User: The target is a response regulator receiver domain-containing protein from Sphingobacteriaceae.

Target sequence: MKKLIYVLEDDEDIRDILSIFFSDFDLEVKTFEDIKGFKEVMEISIPDLYILDINLPDGSGLDLADCIAAKDSTKNIPILLMSAHMNTQDISDSKFIKGFIQKPFDLYFMKEKVMELLAAS

Starting antibody Fv: VH: EVQLQQSGGELAKPGASVKMSCKSSGYDFTKYNMHWAKQAAGAGLEWIGYILPLFGATAYNAAFKGKATLAADKSSSTAYMAAAALTSEDSAVYYCARRQSSELGYWGQGTTLTVSS VL: DVLMTQAPLTLPVSLGDQASISCRSSQALVFVNGNNYLEWYLQKPGQSPALLIYKASNRYSGVPDRFSGSGSGTDFTLKISRVEAEDLGVYYCFQLLYLPFTFGGGTKLEIK

A model of the two together, with the target as the first chain:
């Protein structure tokens, strides 16, 4: 059973690294560089996991997570946030966020978190 | 054609350092993980770690943390493994291997390190 | 660390025999996508390890069809339907799901 991950990250190198890394585990990854491009497919194709950077050139990944959680079609899909500056304490109070990774991150820590979230769904 | 060509054998004194190389050709060096493994004489294989050359992202087996250092030179398509504070327990054949998607299908020929007693 | 236990340690055979090698892992090697990240290698004397099987049951390119892998979770088997002289050497299982990646201790296939 093939799992699909959406990655929203404005840094091209990080998008490339995540795509290459997850292909090692036969995961299908689709990447987006901004919120605008993400929203164009949001209602059309539903992934098994969202990975969102909080700080994006055209808005906040936190606001986007609220949008995902508000829609019946996507509200049960887990969300993993990426942040350079976020305390896990500050994020843990949010009921729609299922996990967090602080940048810079180890790719295998990322994989273990992704495994955890995909197994729970 | 993917090829991994490792540097020649090394003879070292205890306490010295060594740096061995794995030169690759036939693919985009920056887009695939390079793995390293150790095989002491008459022993099995031990995984050391990997590097992704694009950013120098690494992961290490804890047994080799502080012993081994992995590096990559994108301009020469060459991966390196350095080992420091050598002892006779570091005498082994060291292999590089490239992961293609889900499997380690390409292996170098090995570099033999001998640390004198 | 995931412990990989191979059996037997040494497997003496006659040419043409079937051979069967066991590998057990201390943790399940199945990922959420259904794949088992377990590989089999043959190391012939004086050579680098050569990949035989990946994802527990897939033959690598160029590997003869007398080699087959099976198993799931924690129990895996490599079978050789008719042993040839070129099959002699040490067989290793290897898991590449959990850090650190770990090899089994090896099984030496030799002529009795």
């Amino acid at each position: 059973m093939k799992k699909l991950i959406y990655v929203l990250e404005d840094d091209e190198d990080i998008r490339d690294i995540l795509s290459i890394f997850f292909s090692d585990f036969d995961l299908e990854v689709k990447t987006f560089e901004d919120i605008k491009g993400f929203k164009e497919v949001m209602e059309i194709s539903i992934p098994d996991l969202y990975i969102l950077d909080i700080n994006l050139p055209d808005g906040s990944g936190l606001d986007l997570a609220d949008c995902i959680a508000a829609k019946d079609s996507t509200k049960n899909i887990p969300i993993l946030l990426m942040s350079a500056h976020m305390n896990t304490q500050d994020i843990s109070d949010s009921k729609f966020i299922k996990g967090f990774i602080q940048k810079p991150f180890d790719l295998y820590f990322m994989k273990e978190k992704v495994m955890e979230l995909l197994a729970a769904s | 054609e993917v090829q991994l060509q490792q540097s020649g054998g090394e003879l070292a004194k205890p306490g010295a350092s060594v740096k061995m190389s794995c030169k690759s050709s036939g693919y985009d060096f920056t887009k695939y993980n390079m793995h390293w493994a150790k095989q002491a004489a008459g022993a099995g294989l031990e995984w050391i770690g990997y590097i992704l050359p694009l950013f120098g992202a690494t992961a290490y087996n804890a047994a080799f943390k502080g012993k081994a250092t992995l590096a990559a030179d994108k301009s020469s398509s060459t991966a390196y493994m350095a080992a420091a504070a050598l002892t006779s327990e570091d005498s082994a054949v060291y292999y590089c291997a490239r992961r293609q998607s889900s499997e380690l299908g390409y292996w170098g020929q090995g570099t033999t390190l001998t640390v004198s007693s | 660390d995931v412990l990989m236990t191979q059996a037997p340690l040494t497997l003496p055979v006659s040419l043409g025999d079937q051979a069967s090698i066991s590998c057990r892992s201390s943790q399940a090697l199945v990922f959420v996508n259904g794949n088992n990240y377990l590989e089999w290698y043959l190391q012939k004397p004086g050579q680098s390890p050569a990949l035989l099987i990946y994802k527990a049951s897939n033959r690598y390119s160029g590997v003869p069809d007398r080699f087959s892998g099976s198993g799931s979770g924690t129990d895996f088997t490599l079978k050789i339907s008719r042993v040839e002289a070129e099959d002699l050497g040490v067989y290793y299982c290897f898991q590449l799901l959990y850090l650190p990646f770990t090899f089994g201790g090896g099984t030496k296939l030799e002529i009795k």

All structures and binding effects here are predictions from modelled interfaces, not measurements.

What do H:T58V and L:L97Y do?

Expert: This mutant is expected to be a weaker binder. H:T58 has no steady contact, while L:L97 packs on F25 and hydrogen-bonds to K111 through its backbone (H: and L: mark the sequentially numbered heavy and light chains; unprefixed residues are the target's). Tyrosine may be too bulky, but no reliable pose emerges to show it.

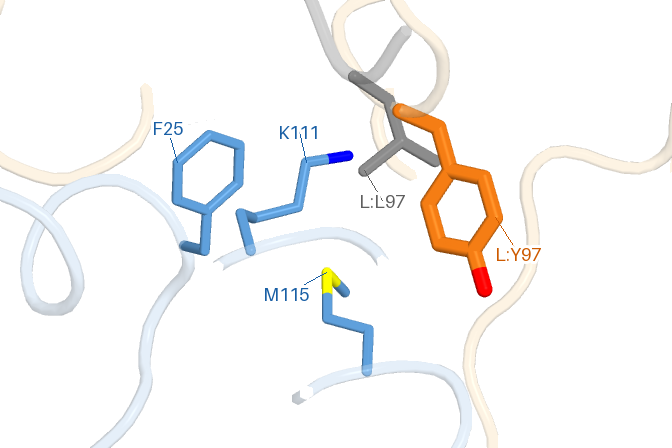
L:L97Y near F25, K111 and M115, with the old side chain gray, the new one orange and target residues blue. The close-ups each come from a single predicted structure, whose polar contacts are dashed; the discussion ignores those that don't recur across predictions.

User: What about H:L52S with H:F55Q?

Expert: A much weaker binder is expected. Both original residues pack on I17, and H:F55 also on D13. The mutant's placement is uncertain, but polar replacements probably cover the hydrophobic I17 poorly.

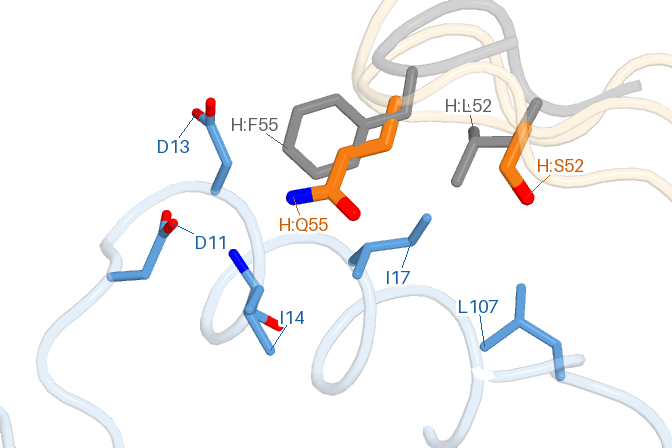
H:L52S and H:F55Q near D13, I14 and I17.

User: And H:S101A with L:L99I?

Expert: The pair is expected to make a weaker binder. Alanine cannot form H:S101's side-chain hydrogen bond to the S23 backbone, and isoleucine branches differently from L:L99, which rests on Y108. Without a dependable pose, the cause stays open.

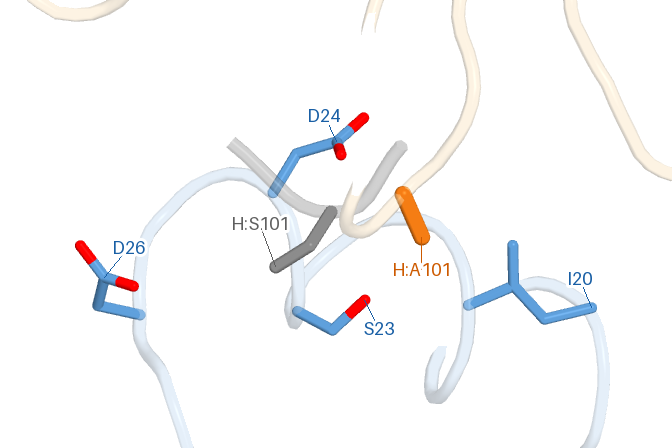
H:S101A near S23 and D24.

User: How do H:L54T and H:S101P fare?

Expert: This one is expected to be a stronger binder and becomes the best design so far. H:T54 gives up leucine's packing on I17, H:P101 only grazes S23 and D24, and H:K31 leaves I20. The contacts don't explain the gain, though the serine's hydrogen bond appears dispensable.

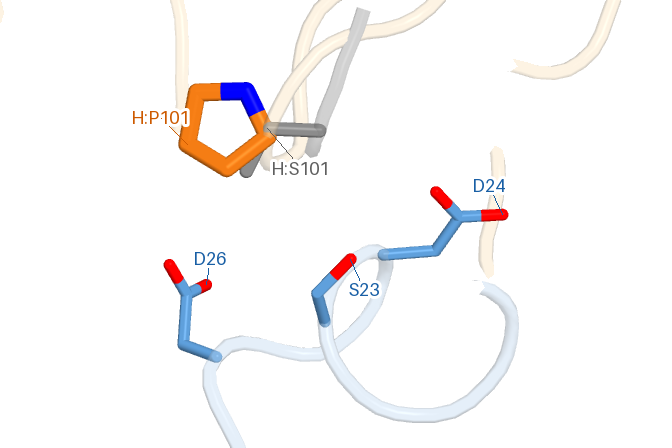
H:S101P near S23 and D24.

User: What if H:L52W and L:F101W are added?

Expert: Expect a much weaker binder. In the best design so far, H:L52 lies against I17 and I20, and L:F101 against Y108. No convincing pose forms, perhaps because tryptophan overfills one or both sites.

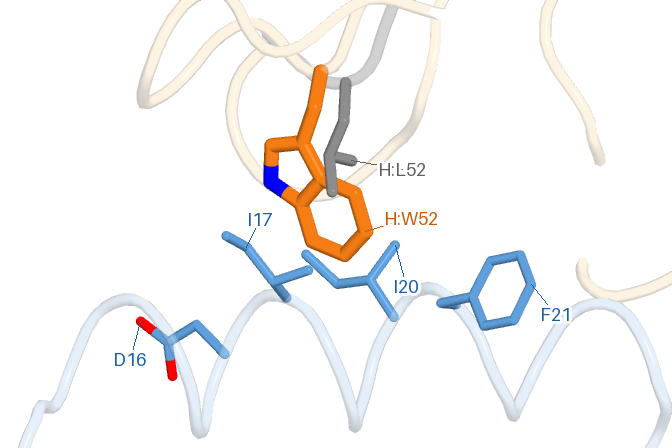
H:L52W laid onto the earlier design's pose, near I17, I20 and F21.

User: What comes of H:A57I and L:N35F?

Expert: They are expected to give a stronger binder, and both carry forward. H:I57 reaches I17, where alanine had no steady contact, and L:F35 trades a hydrogen bond to D26 for packing against it. Either larger side chain could help by burying more surface.

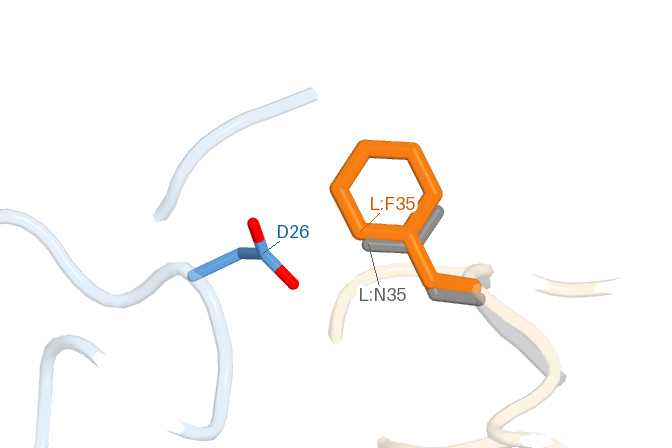
L:N35F beside D26.

User: How about H:F55W with L:L96F?

Expert: The mutant is expected to be a far weaker binder. H:W55 keeps the packing on D13 and I17, adds D16 and I20, and hydrogen-bonds to D13. L:F96 presses on D24 and F25, where leucine only brushed F25. L:Y98 gains M115, but H:L52 loses I20, L:F31 loses F25, and H:R99 loses its hydrogen bond to the D24 backbone. The bigger rings may displace their neighbours.

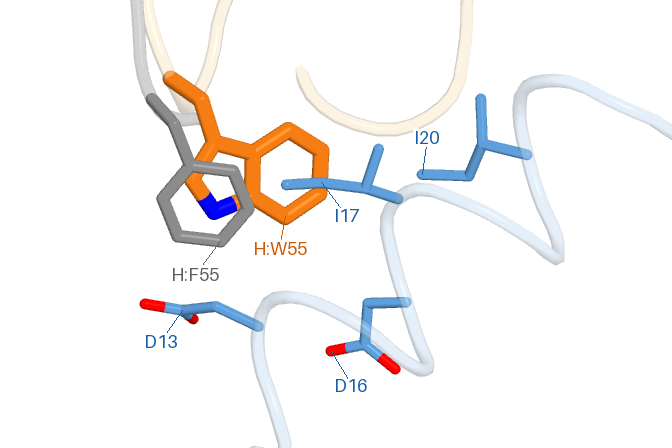
H:F55W with D13, D16, I17 and I20.

User: And L:Y37R with L:F101T?

Expert: Here the expectation is a much weaker binder. L:Y37 packs on F25 and hydrogen-bonds to its backbone and to D26, while L:F101 packs on Y108. The mutant has no trustworthy pose; charged arginine and small threonine may be poor partners for those target rings.

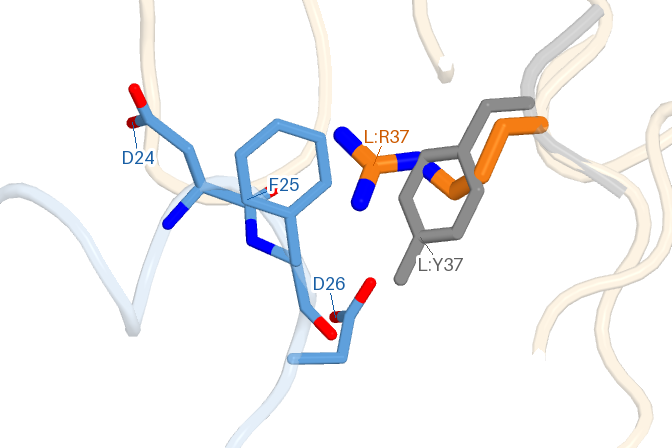
L:Y37R laid onto the earlier design's pose, near D24, F25 and D26.

User: What happens with L:N33K and L:L97Q?

Expert: A far weaker binder is expected. Lysine replaces the asparagine that hydrogen-bonds to the F25 backbone, and polar glutamine replaces the leucine packed on F25. Both could loosen the hold there, though the new arrangement is unresolved.

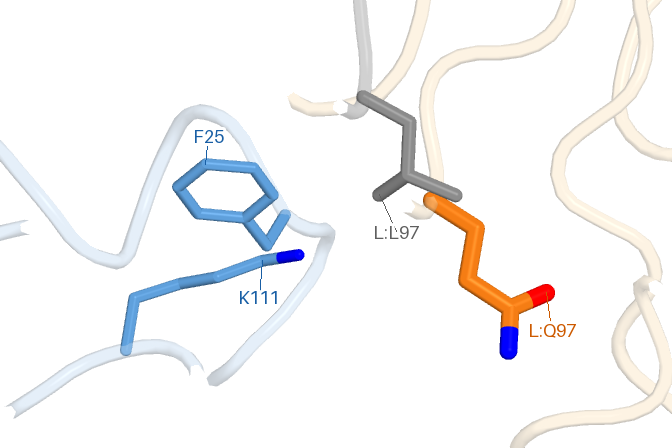
L:L97Q near F25 and K111.

User: What about H:N33L, L:V30T, L:Y37L and L:F101L together?

Expert: This mutant is expected to be a stronger binder and is now the best design so far. H:L33 exchanges a hydrogen bond to D24 for packing on F21 and L107. L:L37 stays on F25 without tyrosine's hydrogen bonds, L:L101 stays on Y108, and L:T30 drops a faint touch on M115.

Elsewhere, H:K31 gains packing on D13 and D16 and a salt bridge to D13, while H:L52 leaves I20, H:F55 leaves D13 and H:I57 leaves I17. Better hydrophobic fit is plausible, but no single mutation can be credited.

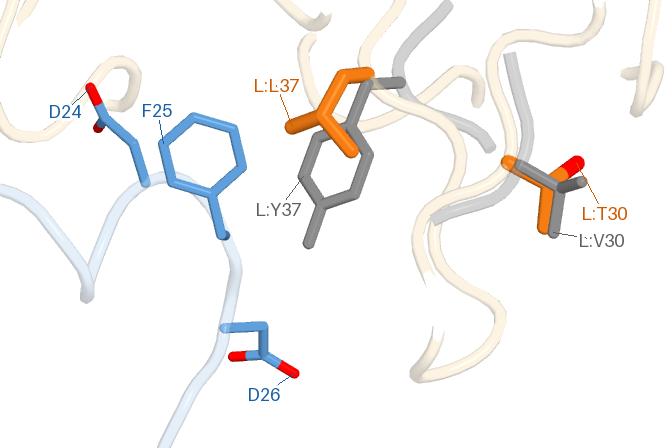
L:Y37L and L:V30T, with D24, F25 and D26.

User: How does that design take L:F35K and L:L101D?

Expert: It is expected to become a much weaker binder. The original residues pack on D26 and Y108, respectively. Lysine could in principle pair with D26, but no clear pose appears, and burying aspartate against Y108 is probably costly.

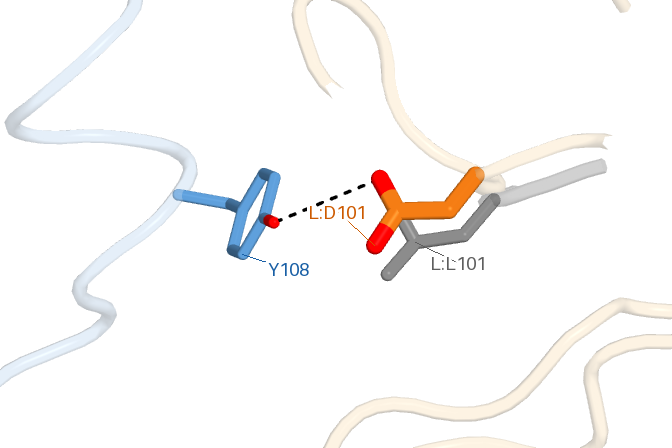
L:L101D beside Y108.

User: And H:K31S, H:M34I, H:T54K and H:Q100D?

Expert: Together they are expected to yield a far weaker binder. H:K31 forms salt bridges with D13 and D16, H:T54 now packs on D13 and I17, H:Q100 rests on F21, and H:M34 has no steady contact. Losing the bridges or placing charge by F21 may hurt, but the pose is too uncertain to tell.

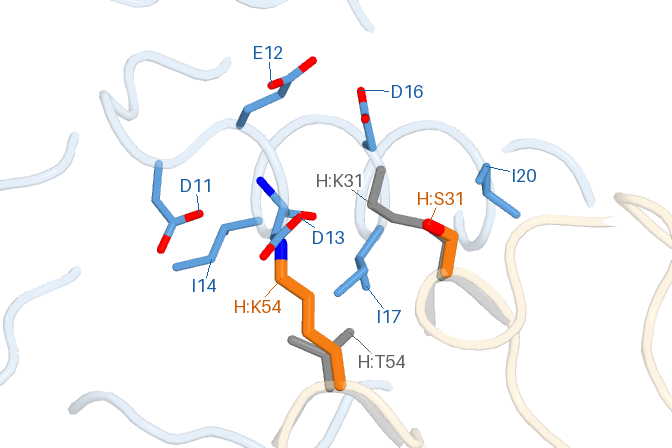
H:K31S and H:T54K laid onto the earlier design's pose, near D13, D16 and I17.

User: What do L:F31V and L:L97N do?

Expert: They are expected to make a weaker binder. L:F31 spans F25, L27, K111 and M115, whereas valine reaches only M115. L:N97 adds a hydrogen bond to K111 but leaves F25, and L:N33 loses its bond to the F25 backbone. The new bond apparently cannot repay uncovering F25.

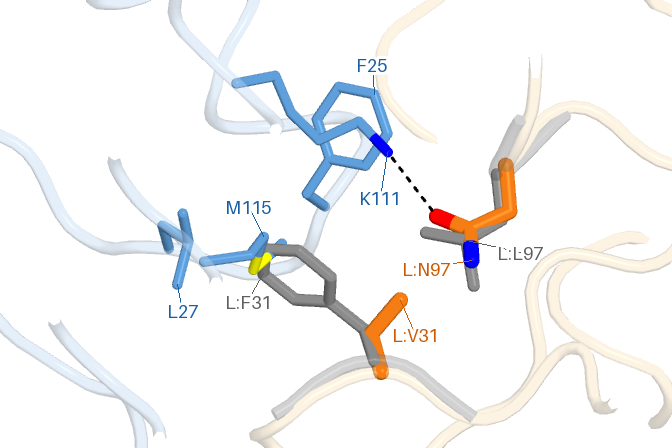
L:F31V and L:L97N with F25, L27, K111 and M115.

User: What about H:Y32F with L:L101T?

Expert: This mutant is expected to be a much weaker binder. H:F32 packs on I20 as tyrosine did, but L:T101 hardly reaches Y108; L:L97 also loses F25, and H:I57 loses D106. The smaller threonine is the likelier cause, although it is never tried alone.

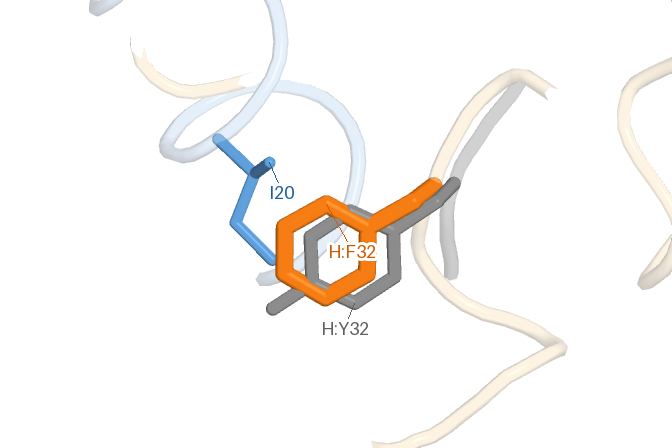
H:Y32F beside I20.

User: Which design is best overall?

Expert: The one carrying H:N33L, H:L54T, H:A57I, H:S101P, L:V30T, L:N35F, L:Y37L and L:F101L. It is expected to be a much stronger binder than the starting antibody, and its interface is modelled with confidence.

Final sequence: VH: EVQLQQSGGELAKPGASVKMSCKSSGYDFTKYLMHWAKQAAGAGLEWIGYILPTFGITAYNAAFKGKATLAADKSSSTAYMAAAALTSEDSAVYYCARRQPSELGYWGQGTTLTVSS VL: DVLMTQAPLTLPVSLGDQASISCRSSQALTFVNGFNLLEWYLQKPGQSPALLIYKASNRYSGVPDRFSGSGSGTDFTLKISRVEAEDLGVYYCFQLLYLPLTFGGGTKLEIK

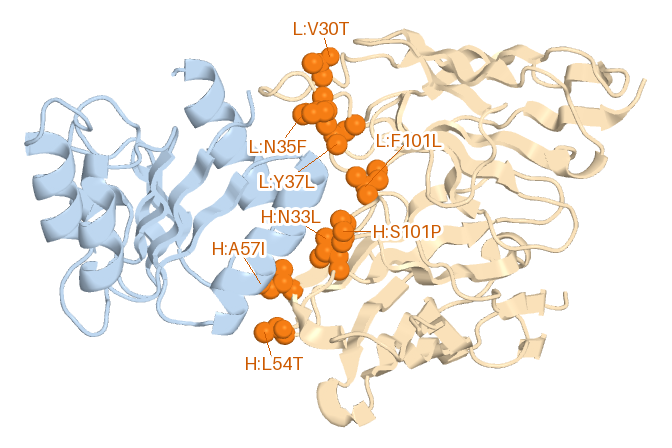
The whole final complex, with the target pale blue, the binder pale orange and side chains that differ from the start as orange spheres.

User: What does this target want from a binder?

Expert: The predictions favor well-fitted hydrophobic side chains, though every mutation comes in a group, so individual preferences are inferred. H:L33, H:L52 and H:F55 cover the patch formed by I14, I17, F21 and L107, with H:I57 against P104 to D106. F25 suits aromatic L:F31 alongside L:L37 and L:L97, while Y108 suits leucine at L:L99 and L:L101.

Polar contacts complete the site: H:K31 pairs with D13 and D16, L:K55 pairs with D26 beside L:F35, and L:N33 hydrogen-bonds to the backbone of F25 and D26.

The predictions disfavor tryptophan or polar replacements at H:L52 and H:F55; tyrosine, glutamine or asparagine at L:L97; and tryptophan, threonine or aspartate at L:L101. Extra bulk or a new hydrogen bond seems a poor trade when it costs existing packing.